Target, bacterial segregation and condensation protein B: MERNRLRSVLESLLFVAEAPLTLRQISAVLAGVERQEILSALSDLRSEYESQDRGFRLTEVAGGYQLRTARENAEWIRSLHRAKPVRMSRATLETLAIIAYKQPITRPEIEAIRGVDVDGVLSTLLERRLVRAVARKDVPGRPFLYGTTPEFLEMFNLKDLSHLPTLKEMEEMTLPPEVADQASPPVEEKE

Starting minibinder: MTKDEALDSFLDNFDLQDQLYIFIVEFAFPGPNEKFFKVLEKYFKEKGLLEKYEKNFKDFKKFLQ

Every structure and binding outcome here is a computed prediction, not a measurement.

## Variant 1

Problem: True or false: D8→Q + V39→W would boost the binder's affinity.

Solution: False; predicted affinity goes down. Binder D8 in helix 1 only grazes target R90, while V39 in helix 3 rests against target M170 and M173. Tryptophan may be too bulky there, but the variant cannot be placed reliably. The starting sequence remains the working design.

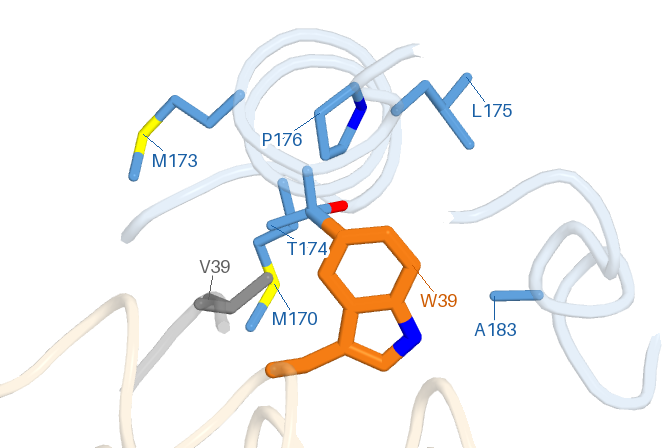
V39→W near target M170 and M173, with the old side chain gray, the new one orange and target residues blue. These views use one predicted model apiece and draw its polar contacts as dashes; the discussion ignores those that don't recur across predictions.

## Variant 2

Problem: Can I order F23→L + K47→E without worrying about losing binding?

Solution: Yes, binding is predicted to improve, and both swaps are kept. In helix 2, L23 retains phenylalanine's contacts with target R90 and L93 but not E94. In helix 3, previously unengaged position 47 forms a salt bridge with target R71, while binder E26 loses its bridge to target R90. Neither swap can be credited alone.

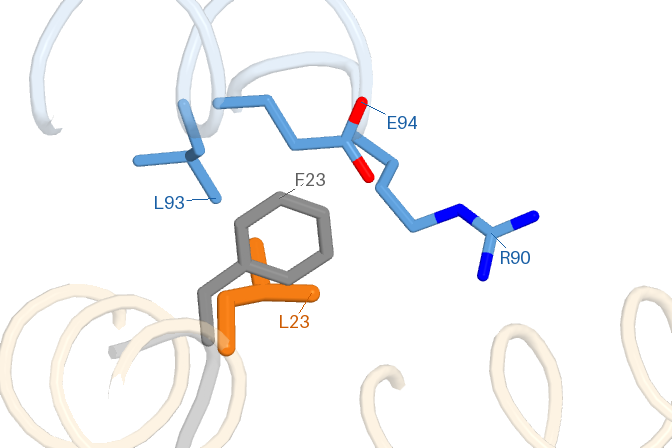
F23→L beside target R90, L93 and E94.

## Variant 3

Problem: How would L20→V + V39→F change the interaction?

Solution: It would greatly weaken predicted binding. Binder L20 in helix 2 nestles against target A97, F152 and F156. Valine may underfill that hydrophobic patch, and phenylalanine at 39 may crowd target M170 and M173, though no dependable structure emerges to support either idea.

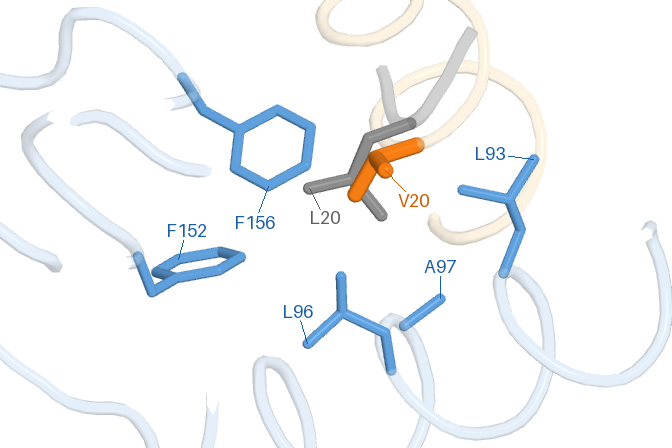
L20→V beside target A97, F152 and F156.

## Variant 4

Problem: Verdict on D4→E + L16→E + F29→S?

Solution: Predicted to be detrimental. Position 4 in helix 1 loses its salt bridge to target R90. L16 in helix 2 touches target M88, L93 and M155, whereas glutamate meets R87 and hydrogen-bonds to the M88 backbone. Binder loop residue F29 covers target L167, M170 and E171, but serine only brushes M170. Lost hydrophobic packing probably contributes.

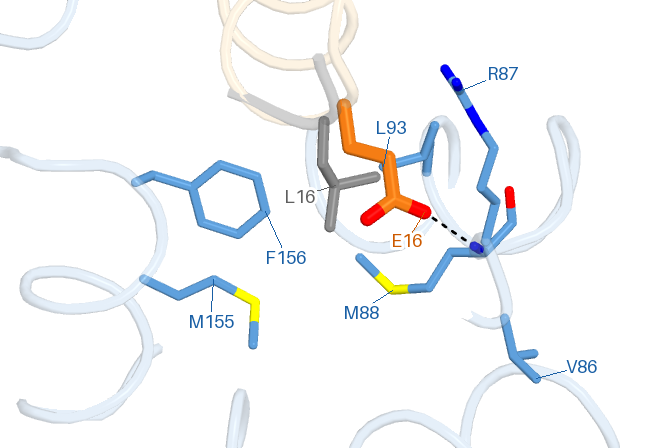
L16→E near target R87, M88, L93 and M155.

## Variant 5

Problem: What is the net effect of adding K52→H to the working design?

Solution: A net loss in predicted binding. K52 in helix 4 lies near positively charged target R78, while histidine finds no lasting partner. Relieving that repulsion ought to help, so the cost may be indirect: binder K38, V39 and L49 lose contact with target T174, M170 and E72, respectively.

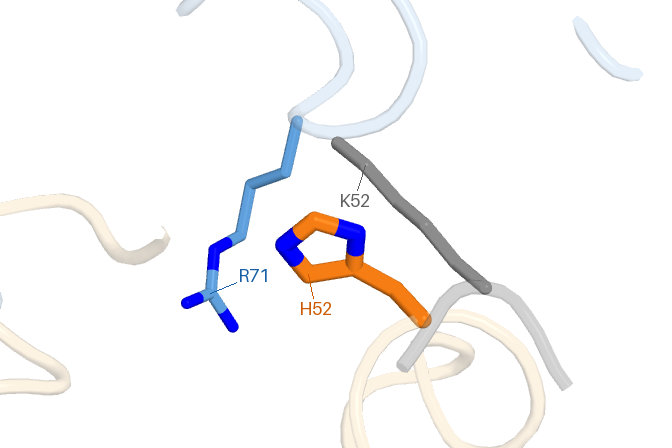
K52→H with target R71.

## Variant 6

Problem: What does D12→P + F29→S do to complex formation?

Solution: Complex formation is predicted to be disfavored. Proline removes binder D12's salt bridge to target R87 and may strain helix 1. Serine again gives up most of F29's contact with target L167, M170 and E171. Either swap could be responsible.

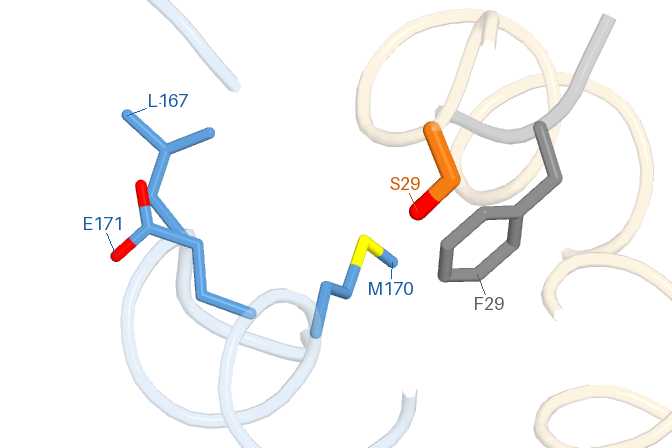
F29→S near target L167, M170 and E171.

## Variant 7

Problem: True or false: E47→K + F57→K would boost affinity.

Solution: False; predicted affinity stays about level, and the working design is unchanged. Position 47 trades its salt bridge with target R71 for a like-charge pairing, while position 57 in helix 4 has no stable target contact either way. The bridge appears to be worth little.

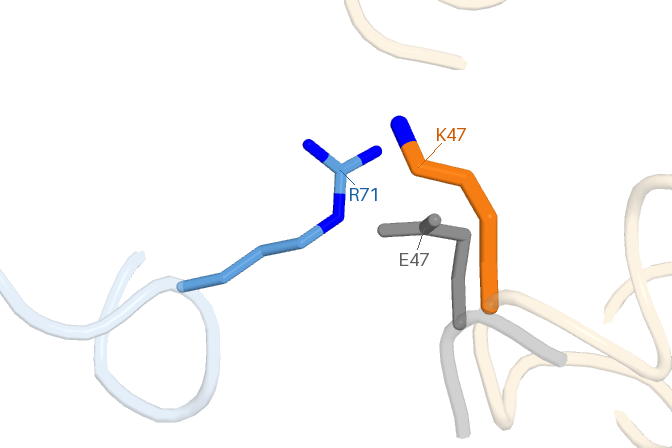
E47→K with target R71.

## Variant 8

Problem: Can I order E26→K + F27→T + K42→H without risking binding?

Solution: Yes, binding is predicted to improve greatly, and all three swaps join the working design. Two idle helix 2 positions engage: K26 forms a salt bridge with target E94, despite nearby R90, and T27 leans on target Y101. In helix 3, H42 keeps lysine's contact with target M173. Binder I24 also gains target A97 and P165, and binder A28 reaches target Y101. Helix 2 seems better seated, although no single swap is isolated.

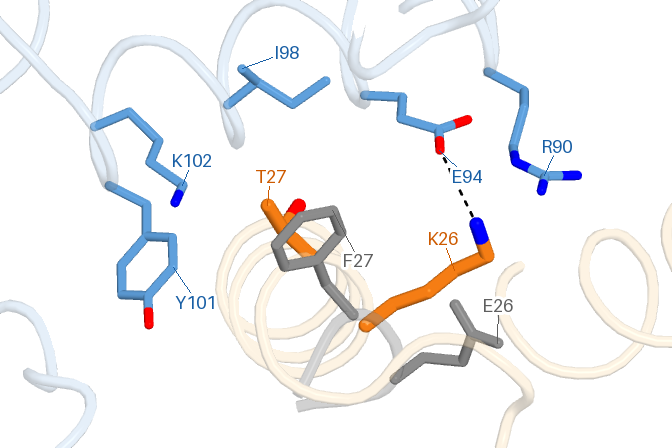
E26→K + F27→T near target R90, E94 and Y101.

## Variant 9

Problem: How would D4→E + F29→S change the interaction?

Solution: It would sharply weaken predicted binding. E4 preserves aspartate's salt bridge and backbone hydrogen bond with target R90, but S29 lets go of target L167, M170 and E171, and binder K35 leaves target T174. Losing the broad aromatic ring is the likelier cause.

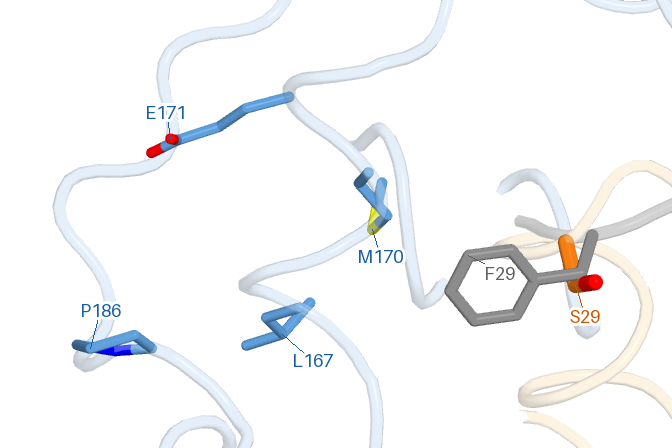
F29→S with target L167, M170 and E171.

## Variant 10

Problem: Verdict on Q17→F + I24→Y + F29→V?

Solution: Strongly detrimental to predicted binding. In helix 2, F17 exchanges a hydrogen bond to target N157 for packing against F156, L158 and P165. Binder Y24 leaves target P165 and adds I98, K102 and L167, while binder V29 merely skims target M170. The binder shifts, and its T27 and A28 leave target Y101. The added bulk may disturb the helix's fit.

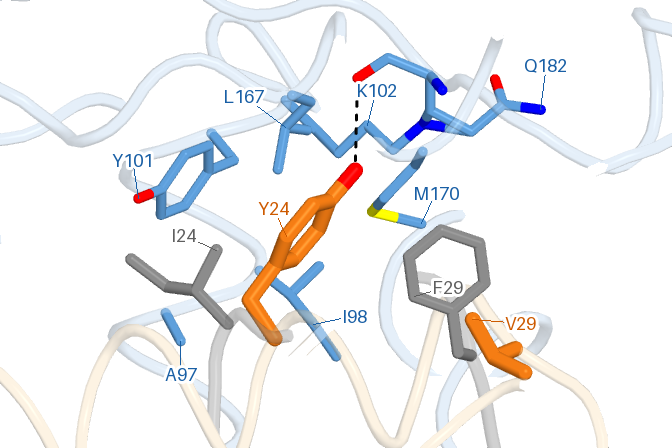
I24→Y + F29→V near target A97, Y101, L167 and M170.

## Variant 11

Problem: What is the net effect of adding L7→M to the working design?

Solution: Essentially none is predicted, and the swap is not kept. In helix 1, methionine lies against target R90 as leucine does, one greasy side chain standing in for another.

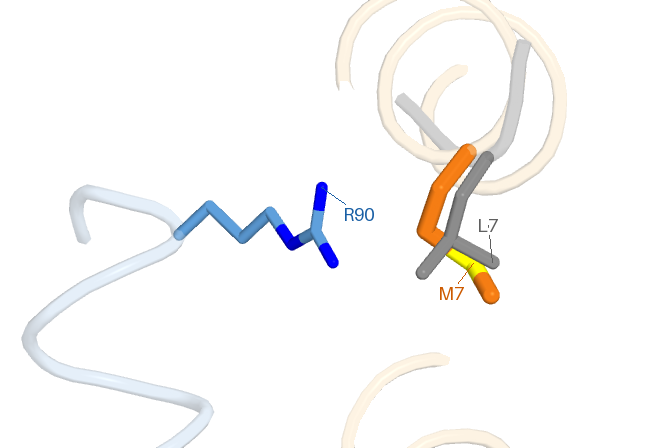
L7→M beside target R90.

## Variant 12

Problem: What does L7→E do to complex formation?

Solution: It is predicted to leave complex formation about the same, so L7 stays. Glutamate loses leucine's contact with target R90 and forms no steady salt bridge, suggesting this position contributes little.

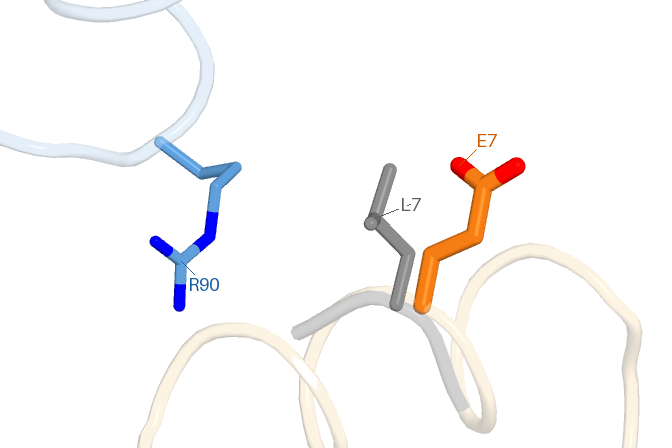
L7→E with target R90.

## Variant 13

Problem: True or false: L16→R + K38→M would boost affinity.

Solution: False; predicted affinity falls steeply. R16 keeps target M155 and F156, loses L93 and hydrogen-bonds to the V86 backbone. In helix 3, M38 keeps target T174 and adds L175, while binder F29 loses target L167. As with glutamate earlier, a charge at 16 probably suits these hydrophobic surroundings poorly, though neither is tested alone.

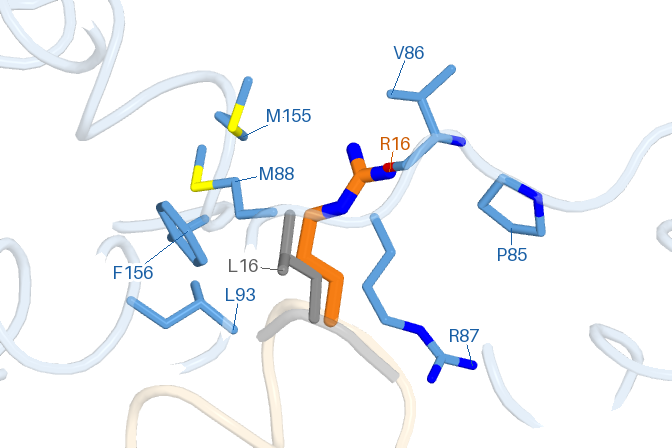
L16→R near target V86, L93, M155 and F156.

## Variant 14

Problem: Can I order E47→K alone without losing binding?

Solution: Yes, binding is expected to improve, and the swap is kept. The restored lysine gives up the salt bridge to target R71 and finds no replacement, so local contacts do not explain the gain. It may arise at target R90, which loses binder L7 but gains a salt bridge from binder D12 and a hydrogen bond from binder Q19.

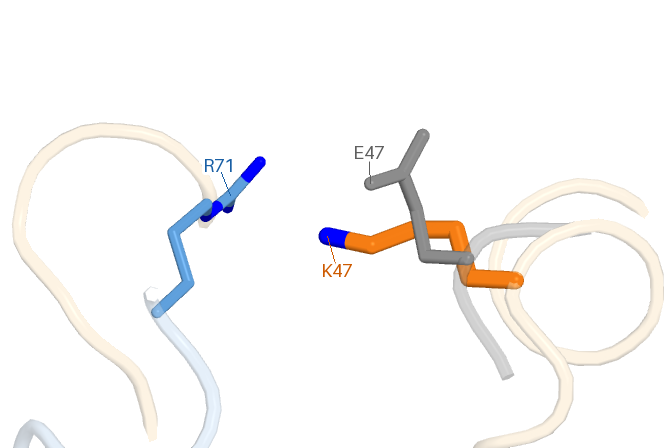
E47→K with target R71.

## Variant 15

Problem: How would Y21→F + F29→P change the interaction?

Solution: It would weaken predicted binding severely. In helix 2, F21 touches target P165 as tyrosine does, but P29 abandons target L167, M170 and E171. The binder shifts, and its D12 and Q19 release target R90. Losing F29 is again suspect, although the missing tyrosine hydroxyl may also matter.

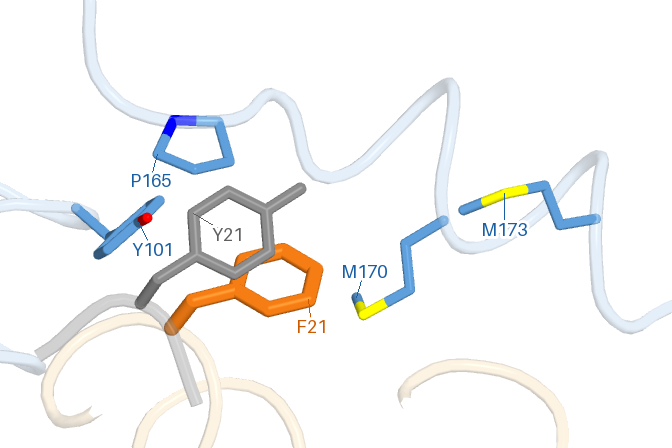
Y21→F near target Y101, P165 and M170.

## The resulting design

The best design carries F23→L + E26→K + F27→T + K42→H. It has a confidently modeled interface and is predicted to bind far better than the start.

Its sequence: MTKDEALDSFLDNFDLQDQLYILIVKTAFPGPNEKFFKVLEHYFKEKGLLEKYEKNFKDFKKFLQ

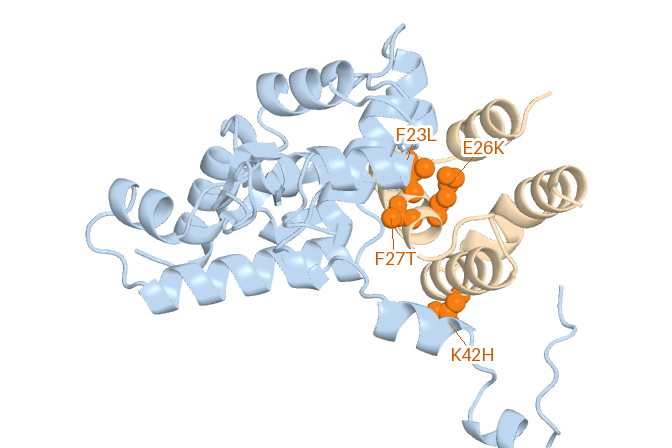
The final complex, with the target pale blue, the binder pale orange and side chains that differ from the start as orange spheres.

## What does this target want?

The predictions favor a hydrophobic face on binder helix 2, with L16, L20, L23 and I24 covering target L93, A97, F152 and F156. Alongside it, they favor lysine at 26 facing target E94 and small side chains at 27 and 28 against target Y101. Aromatic F29 and compact V39 cover the target helix bearing M170 and M173, while acidic D8 and D12 and polar Q19 engage target R90.

Binder position 7 is tolerant, and a salt bridge from 47 is unnecessary. Judging from combined swaps, the predictions discourage charge at 16, a shorter side chain at 20, large rings at 24 or 39 and, most consistently, replacing F29 with something small.